# Side-chain replacements in an antibody Fv against an ESAT-6-like protein

The target was an ESAT-6-like protein from Mycobacteriaceae: MSQIRHSFAAIEGQLAEMTGTVAVLTAKREEMDSELTTWTNYWHGDAHEAANQFSRRVTSTLDNVITATNNYIKKANIANEEMRAQEATNAAQWA

The starting Fv, numbered sequentially along each chain, was: VH: EVQLVESGGGLVQPGGSLRLSCAASGFTISDYNMDWVRQAPGKGLEWVADVNPKDGLTIYNQRFKGRFTLSVDRSKNTLYLQMNSLRAEDTAVYYCARRQGRLRYFDYWGQGTLVTVSS VL: DIQMTQSPSSLSASVGDRVTITCKASQDIIILVAWYQQKPGKAPKLLIYSARRLQTGVPSRFSGSGSGTDFTLTISSLQPEDFATYYCQQGYGPRYTFGQGTKVEIK

Co-folded model of the target and the binder:
């Protein structure tokens, strides 16, 4: 039981690290929109459309990764909170 | 046109219950995260809860200690907030808001519905 | 949870003045900040997202800046319709919080 309690803190630290990493990725994703808007004002014709299609594929994939990672973090935080509450209940039964 | 219309507010006694509704039009709610935000008279904004309507996964502000339950009816494009064991400090205007999922800002808000908890 | 602290709590300014409102986060939230305007009896309205991005339909006199923990909303030339309360909001998560608000009054 005390080994499990120390593991809660480690899990929470890892989830906080993942949250920070996804936040950085989200900020970089936002920078891509700004740069792509500037860049697309420069190009015309077939090269412009091909670059736009590639850019949309890359940004869509990144958006899916960010969304999936955030959903995982949300689920993991909920599960960890439930396990902490169960541990507190178990400890109280022995008091 | 994106619209969010809250309803179900009113006067309720302490310990009572109330269910708020938020009807969305102009978009499909399962394409977004949806949130409740409240504002006590003369006070600032306080986030209440969110839901992803696709999977029903909900996070609550812990100040409410399980008294509030968020639910979704996707077929009616409607969000609900069930509030139980109401207290005087729950008196507020309750807003429904649409949240951009990646960047996490609230781009559209309803006009709110007033909940008054008083004897 | 992440605390958002706004300064000042209120201010008075004349039409045409440059107005600056600051918001400080209790931890690094990178650029995940939004700013809202709220007029009496109305719902909040989004002005700025991602610290510096102007929402569609918002006048260009509004701008945002900052990253990390310190963020700023600026109104370059205050107009009579800018009388309102302004809120910052962190989007870092998993739970969201708002600053306490800044009331801007026109002299």
């Amino acid at each position: 039981m005390s080994q499990i309690r120390h593991s809660f803190a480690a899990i929470e630290g890892q989830l906080a690290e993942m949250t920070g990493t996804v936040a950085v990725l989200t900020a970089k994703r936002e920078e891509m929109d700004s740069e792509l808007t500037t860049w697309t004002n420069y190009w015309h014709g077939d090269a412009h459309e091909a670059a736009n299609q590639f850019s949309r594929r890359v940004t869509s994939t990144l958006d899916n990764v960010i969304t999936a990672t955030n959903n995982y973090i949300k689920k993991a935080n909920i599960a960890n909170e439930e396990m902490r509450a169960q541990e507190a209940t178990n400890a109280a039964q022995w008091a | 046109e994106v619209q969010l219309v809250e309803s179900g507010g009113g006067l309720v006694q302490p310990g009572g219950s109330l269910r708020l509704s938020c009807a969305a039009s102009g978009f499909t709610i399962s394409d977004y995260n949806m949130d409740w935000v409240r504002q006590a008279p003369g006070k600032g904004l306080e986030w209440v809860a969110d839901v992803n309507p696709k999977d029903g996964l909900t996070i609550y502000n812990q100040r409410f200690k399980g008294r509030f339950t968020l639910s979704v009816d996707r077929s009616k494009n409607t969000l609900y907030l069930q509030m139980n064991s109401l207290r005087a400090e729950d008196t507020a205007v309750y807003y429904c808001a649409r949240r951009q999922g990646r960047l996490r800002y609230f781009d559209y808000w309803g006009q709110g519905t007033l909940v008054t908890v008083s004897s | 949870d992440i605390q958002m602290t706004q300064s000042p709590s209120s201010l008075s300014a004349s039409v045409g003045d440059r107005v600056t409102i600051t918001c400080k986060a209790s931890q690094d939230i990178i650029i995940l900040v939004a700013w809202y305007q709220q007029k009496p009896g109305k719902a909040p309205k989004l002005l700025i997202y991602s610290a510096r991005r102007l929402q569609t339909g918002v006048p260009s006199r509004f701008s945002g800046s900052g990253s990390g923990t310190d963020f700023t909303l600026t109104i370059s030339s205050l107009q009579p319709e800018d009388f309102a309360t302004y809120y910052c909001q962190q989007g870092y998560g998993p739970r969201y919080t708002f600053g306490q608000g800044t009331k801007v009054e026109i002299k």

All structures and changes in binding were computed predictions, not laboratory measurements.

## VL S50A/R53Q/Y92E

Against the starting Fv, the first reference, VL S50A/R53Q/Y92E was predicted to bind more weakly. The replacements removed a hydroxyl and a positive charge from CDR-L2 and exchanged an aromatic ring for a carboxylate in CDR-L3. Neither Fv could be placed reliably on the target, so contacts offered no explanation.

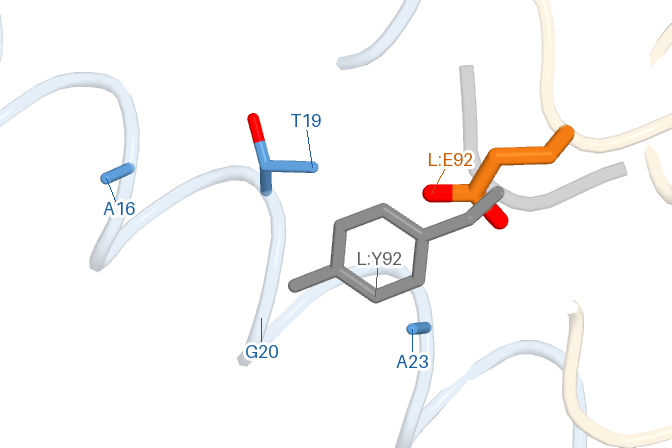
VL Y92E near target A16, T19, G20 and A23, with the old side chain gray, the new one orange and target residues blue. Only one of the repeated predictions is pictured each time, with dashes for its possible hydrogen bonds; some don't hold up in repeat predictions, and the text doesn't count them.

## VH L57F and VL I30E/I31L

The candidate with VH L57F and VL I30E/I31L was expected to bind less tightly than the reference. It enlarged a hydrophobic side chain in CDR-H2, while CDR-L1 received an acid and a differently branched aliphatic residue. The binding mode remained uncertain, and the loss could not be traced to any one replacement.

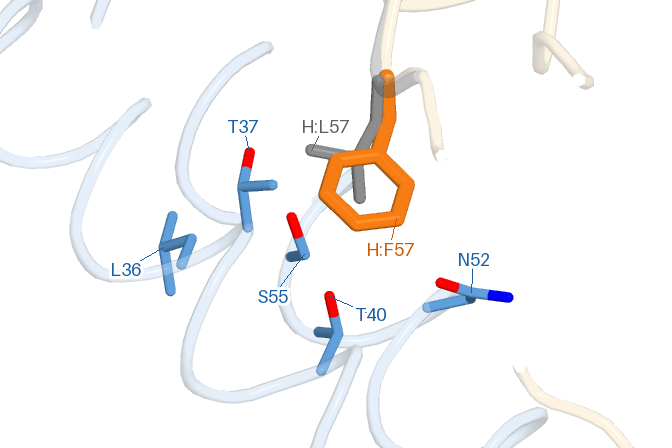
VH L57F near target L36, T37, T40, N52 and S55, with the old binder laid onto the new pose.

## VH D55E

For VH D55E, the computed result was a loss of binding relative to the reference. This CDR-H2 replacement kept the charge and added only a methylene group. Without a dependable model of either complex, the cause stayed unknown.

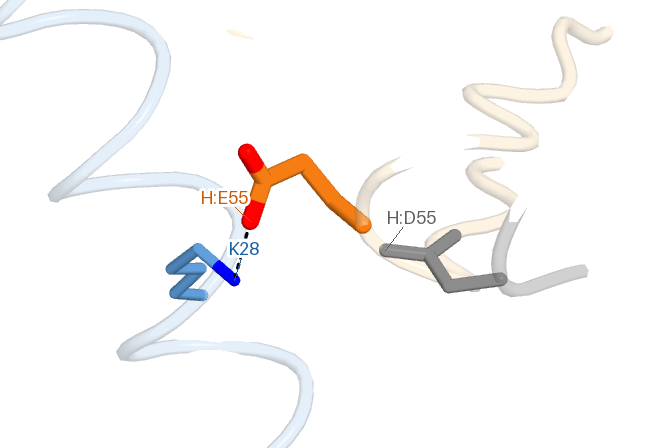
VH D55E near target K28, with the old binder superimposed on the new pose.

## VL P94I

VL P94I left the predicted hold on the target far tighter. Where the proline-bearing Fv had no well-defined position, the new CDR-L3 isoleucine rested against target K74 and N77. Its branched hydrocarbon probably suited the aliphatic stem of the lysine, although releasing the backbone constraint of proline may also have helped. This candidate became the reference.

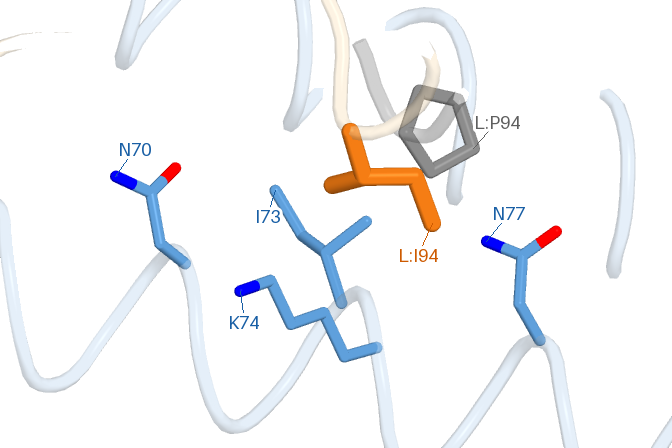
VL P94I beside target N70, I73, K74 and N77.

## VH G101N/R104Q

Compared with the reference, VH G101N/R104Q gave stronger predicted binding. In CDR-H3, VH G101 had made no consistent contact, whereas the asparagine lay against target T67 and formed a backbone hydrogen bond with target N70. VH R104 had hydrogen-bonded to that same residue, which the glutamine only grazed.

Elsewhere, VL R53 gained a salt bridge to target D33, and VH L57 lost its packing against target K74. The benefit may therefore have involved a wider adjustment of the interface. Both replacements were carried forward.

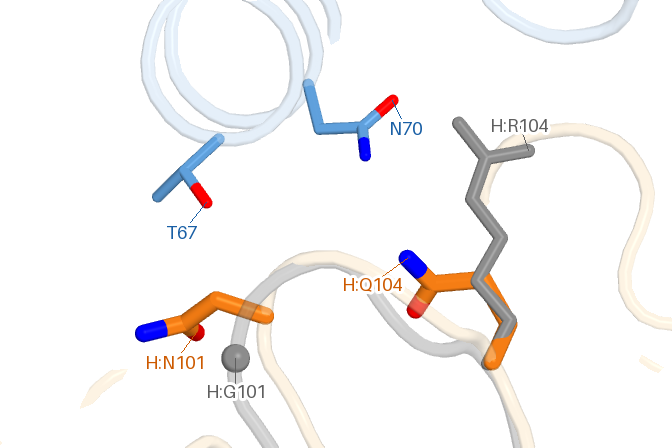
VH G101N/R104Q beside target T67 and N70, with the old binder laid onto the new pose.

## VH L57R/T58L/R102I

The VH L57R/T58L/R102I candidate was predicted to bind far less tightly than the reference, and it could no longer be positioned reliably. VH R102 had formed salt bridges with target E30 and D63, which isoleucine could not supply. VH L57 had packed against target K75 and I78, where arginine would risk charge repulsion, while VH T58 had made only marginal contact. The replacements at VH 57 and 102 were both plausible causes.

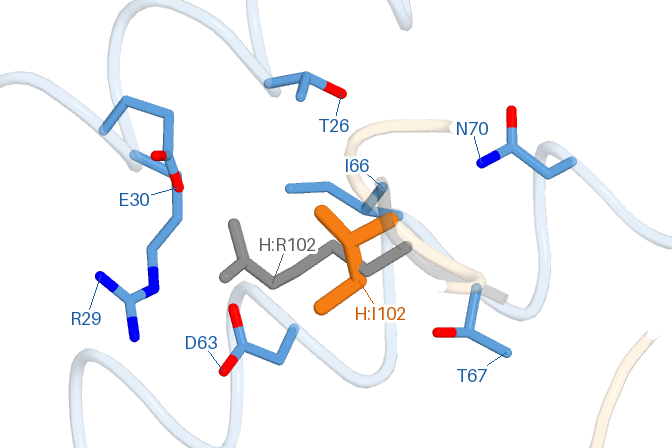
VH R102I near target R29, E30, D63 and I66, with the candidate laid onto the earlier design's pose.

## VL S50K

For VL S50K, the prediction was a large loss of binding. The serine had hydrogen-bonded to target E30, and lysine kept the packing there without that bond or a salt bridge. VH L57 and VH N101 also lost backbone hydrogen bonds, and VH R99 came close to the like charge of target K74. Despite its complementary charge, lysine was probably too long for this site and disturbed the seating of the Fv.

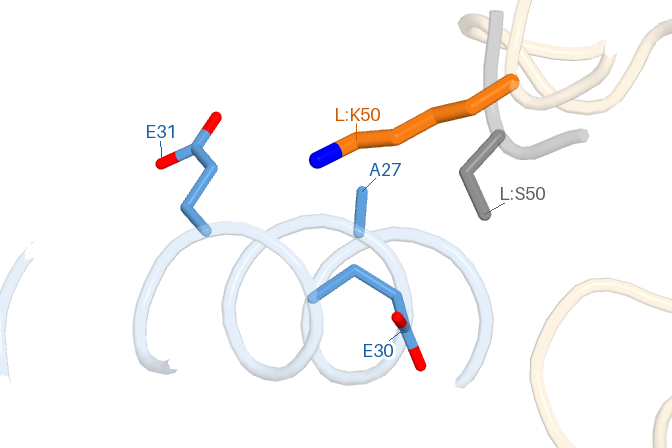
VL S50K beside target A27, E30 and E31.

## VH D55N/R102K

VH D55N/R102K left the modelled hold far looser than that of the reference, with no trustworthy binding mode. VH D55 had only brushed target K75, whereas VH R102 had bridged target E30 and D63. Lysine preserved the charge but lacked the broad guanidinium group, which suggested that charge alone was insufficient there. Neutralizing VH D55 may also have contributed.

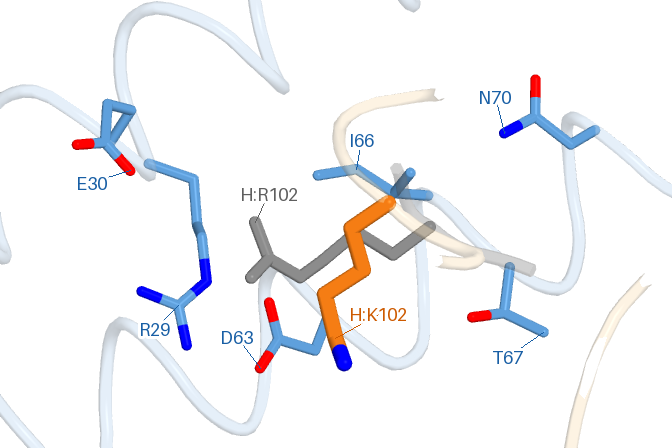
VH R102K among target R29, E30, D63, I66, T67 and N70.

## VH T58W and VL R53K/Y92T

Set against the reference, VH T58W with VL R53K/Y92T was weaker in predicted binding. VL K53 preserved the salt bridges to target E30 and D33, and VH W58 remained peripheral. VL Y92, however, had covered target T19, G20 and A23, while threonine scarcely reached the alanine. That lost cover was a likely cause, although contacts also shifted around VH L57 and VH N101.

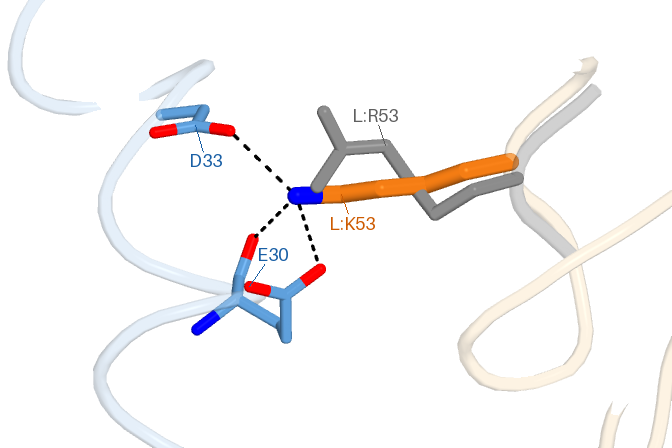
VL R53K beside target E30 and D33.

## VL I30T/G93P

The VL I30T/G93P candidate was expected to bind about as tightly as the reference. Threonine kept the packing against target A23 and V24 and added a hydrogen bond to the alanine's backbone, while proline made fuller contact with target T19. These gains were perhaps offset as VH N101 lost contacts with target T67 and N70, and VL L32 with target T26. Neither replacement was retained.

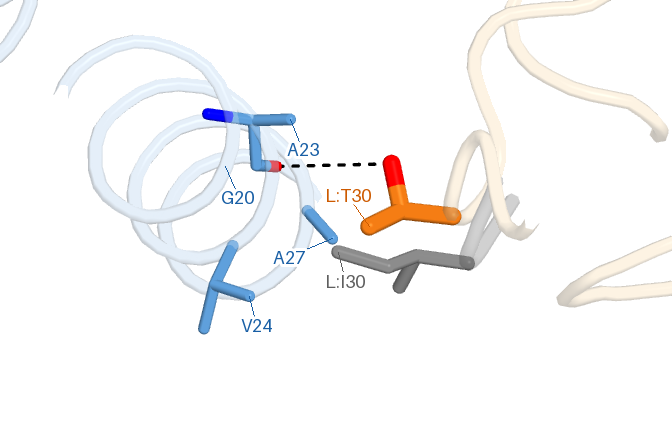
VL I30T beside target G20, A23, V24 and A27.

## VL I94L

For VL I94L, computed binding was on a par with the reference. Leucine lay against target K74 and N77, as isoleucine had, and also reached target I73 without evident benefit. The site appeared to accept either branching pattern in a hydrophobic side chain of this size. The reference kept isoleucine.

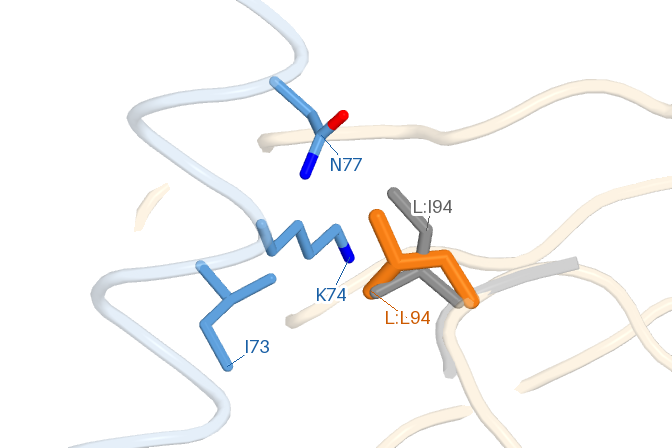
VL I94L beside target I73, K74 and N77.

## VH N33R and VL Y92G/R95N

VH N33R with VL Y92G/R95N made the predicted hold far looser, and the placement of the Fv became uncertain. The candidate lacked both the VL Y92 ring that had covered target T19, G20 and A23 and the VL R95 charge that had paired with target E81. It also put a cation at VH 33, which had lightly touched target K74. Any of these changes could have been costly.

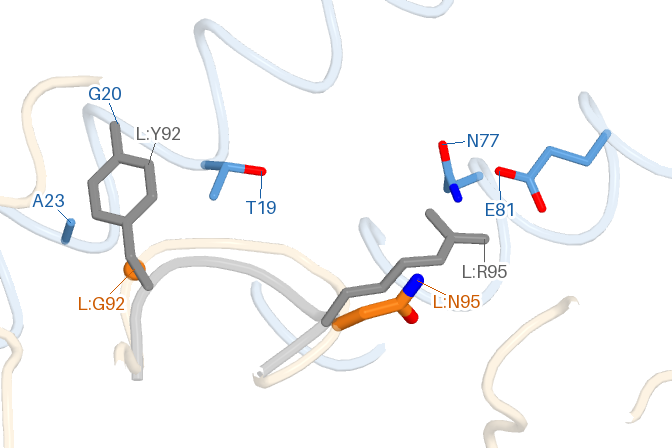
VL Y92G/R95N with target T19, G20, A23, N77 and E81.

## VH D50E/T58Y and VL S50N

Relative to the reference, VH D50E/T58Y with VL S50N was predicted to bind more strongly. The local contacts did not explain why. VL N50 hydrogen-bonded to target E30 as serine had, VH Y58 only skimmed target I78, and VH E50 gave up the aspartate's salt bridge to target K74.

The gain may have been indirect, since VH D55 acquired a salt bridge to target K75 and VH L57 again packed against target K74. Against this, VH L57 and VH N101 lost backbone hydrogen bonds, and VH R102 lost its bridge to target E30. All three replacements entered the reference.

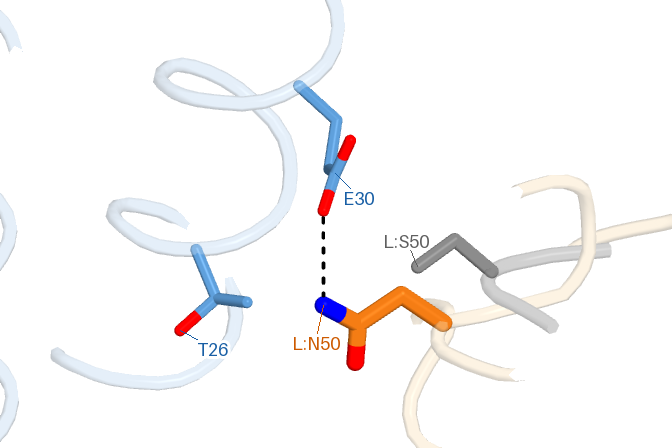
VL S50N beside target T26 and E30.

## VH L57Y and VL I94W

The candidate with VH L57Y and VL I94W was modelled as binding about as tightly as the reference. Tyrosine kept the leucine's contacts with target K74, K75 and I78. Tryptophan stayed against target N77 and I78 but exchanged target K74 for E81. VH Q62 gained a hydrogen bond to that glutamate, while VH D55 lost its bridge to target K75. The larger rings seemed to be tolerated together, but were not adopted.

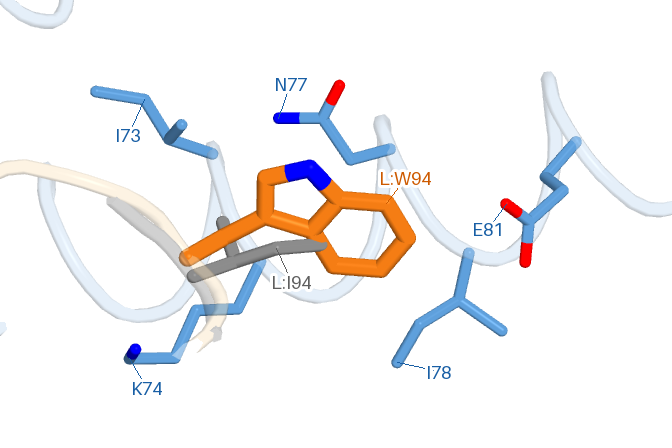
VL I94W among target I73, K74, N77, I78 and E81.

## VL I31K

For VL I31K, the computed result was a large loss of binding. The isoleucine had nestled against target T26, A27 and E30, whereas lysine found no lasting contact, even with the glutamate. VL I30 also parted from target V24, and VL R53 lost its bridge to target E30. New contacts, including a bridge from VL R52 to target E31, did not compensate. This single replacement pointed to a need for nonpolar packing at VL 31.

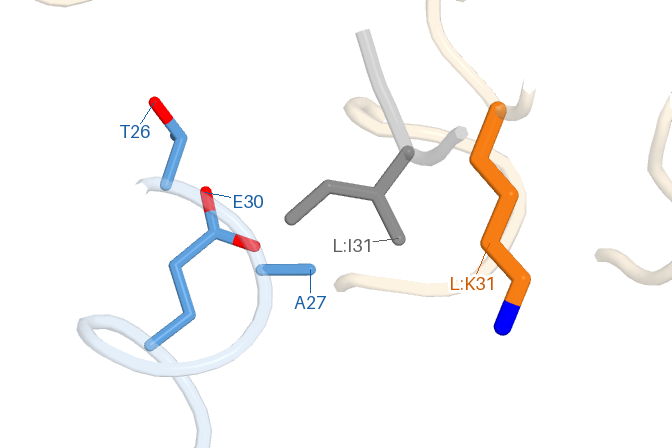
VL I31K with target T26, A27 and E30.

## VL N50S/R95Y

VL N50S/R95Y left the expected hold looser than that of the reference. The restored serine kept the hydrogen bond to target E30, while tyrosine reduced the salt bridge with target E81 to a hydrogen bond. Loss of that charge pair was a reasonable explanation, though it was not tested alone. Other pairs shifted too, as VH D55 released target K75 and VH E50 engaged target K74.

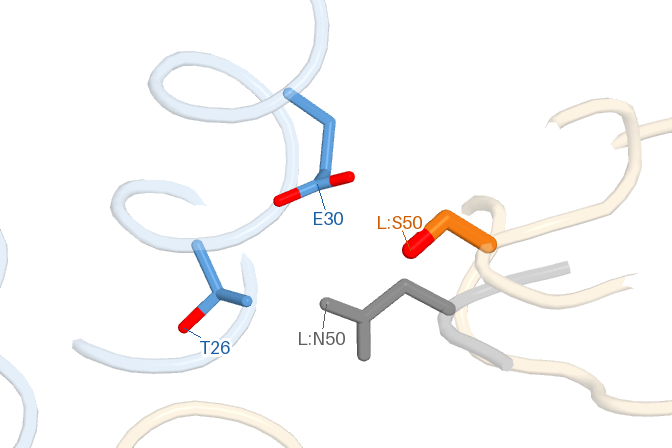
VL N50S beside target T26 and E30.

## VL I31V/I94V

Against the reference, VL I31V/I94V gave weaker predicted binding. Each side chain was one carbon smaller. VL V31 no longer held contact with target T26, A27 and E30, while VL V94 stayed against target N77 and I78 but traded packing on target K74 for a backbone hydrogen bond. Neighbouring VL residues lost contacts as VH R102 gained some. Insufficient reach at VL 31 was a plausible cause, although the two replacements were not separated.

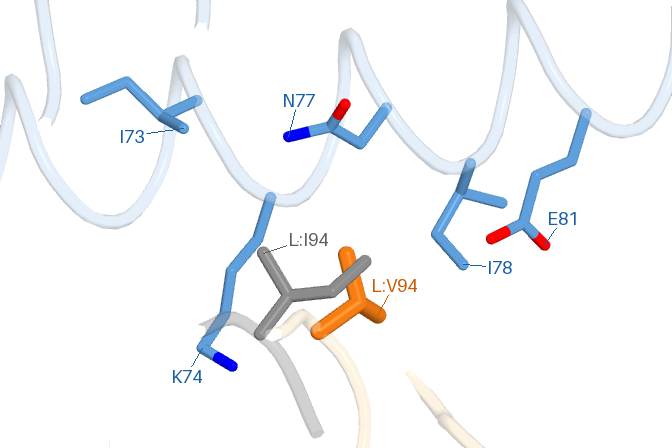
VL I94V among target I73, K74, N77, I78 and E81.

## The final design

The best design combined VH D50E/T58Y/G101N/R104Q with VL S50N/P94I. It was predicted to bind far more strongly than the starting Fv, through a confidently modelled interface.

Its sequence was: VH: EVQLVESGGGLVQPGGSLRLSCAASGFTISDYNMDWVRQAPGKGLEWVAEVNPKDGLYIYNQRFKGRFTLSVDRSKNTLYLQMNSLRAEDTAVYYCARRQNRLQYFDYWGQGTLVTVSS VL: DIQMTQSPSSLSASVGDRVTITCKASQDIIILVAWYQQKPGKAPKLLIYNARRLQTGVPSRFSGSGSGTDFTLTISSLQPEDFATYYCQQGYGIRYTFGQGTKVEIK

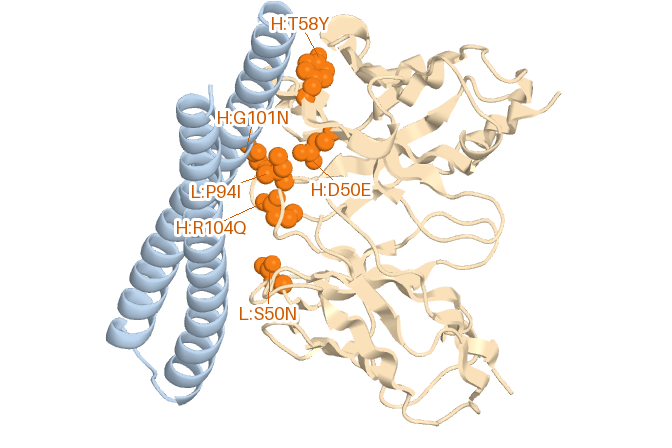
The whole final complex, with the target pale blue, the binder pale orange and side chains that differ from the start as orange spheres.

## What the predictions favored

The predictions favored hydrophobic side chains laid against the target's helices, with the clearest evidence at VL 94 and VL 31. At VL 94, facing target K74, N77 and I78, isoleucine far outperformed proline, leucine served about equally, and tryptophan was tolerated in combination. At VL 31, facing target T26, A27 and E30, isoleucine was preferred. VH L57 and I59 added packing around target K74 and I78, and VL I30, L32 and Y92 covered the area around target A23. Every candidate that replaced VL Y92 fared worse, though always with other replacements present.

Around this packing, the favored design paired VH R102 with target D63, VL R53 with target E30 and D33, VL R95 with target E81, and VH D55 with target K75. Support for these charges came mostly from contacts and combined replacements, so their separate contributions remained uncertain. VL 50 suited a small, neutral hydrogen-bonding partner for target E30, such as asparagine or serine.

The predictions argued against proline at VL 94, against shrinking VL I31 or Y92, and against giving up the arginines at VH 102 and VL 95. They strongly disfavored lysine at VL 31 or VL 50, where a nearby target glutamate was not enough to make a positive charge useful.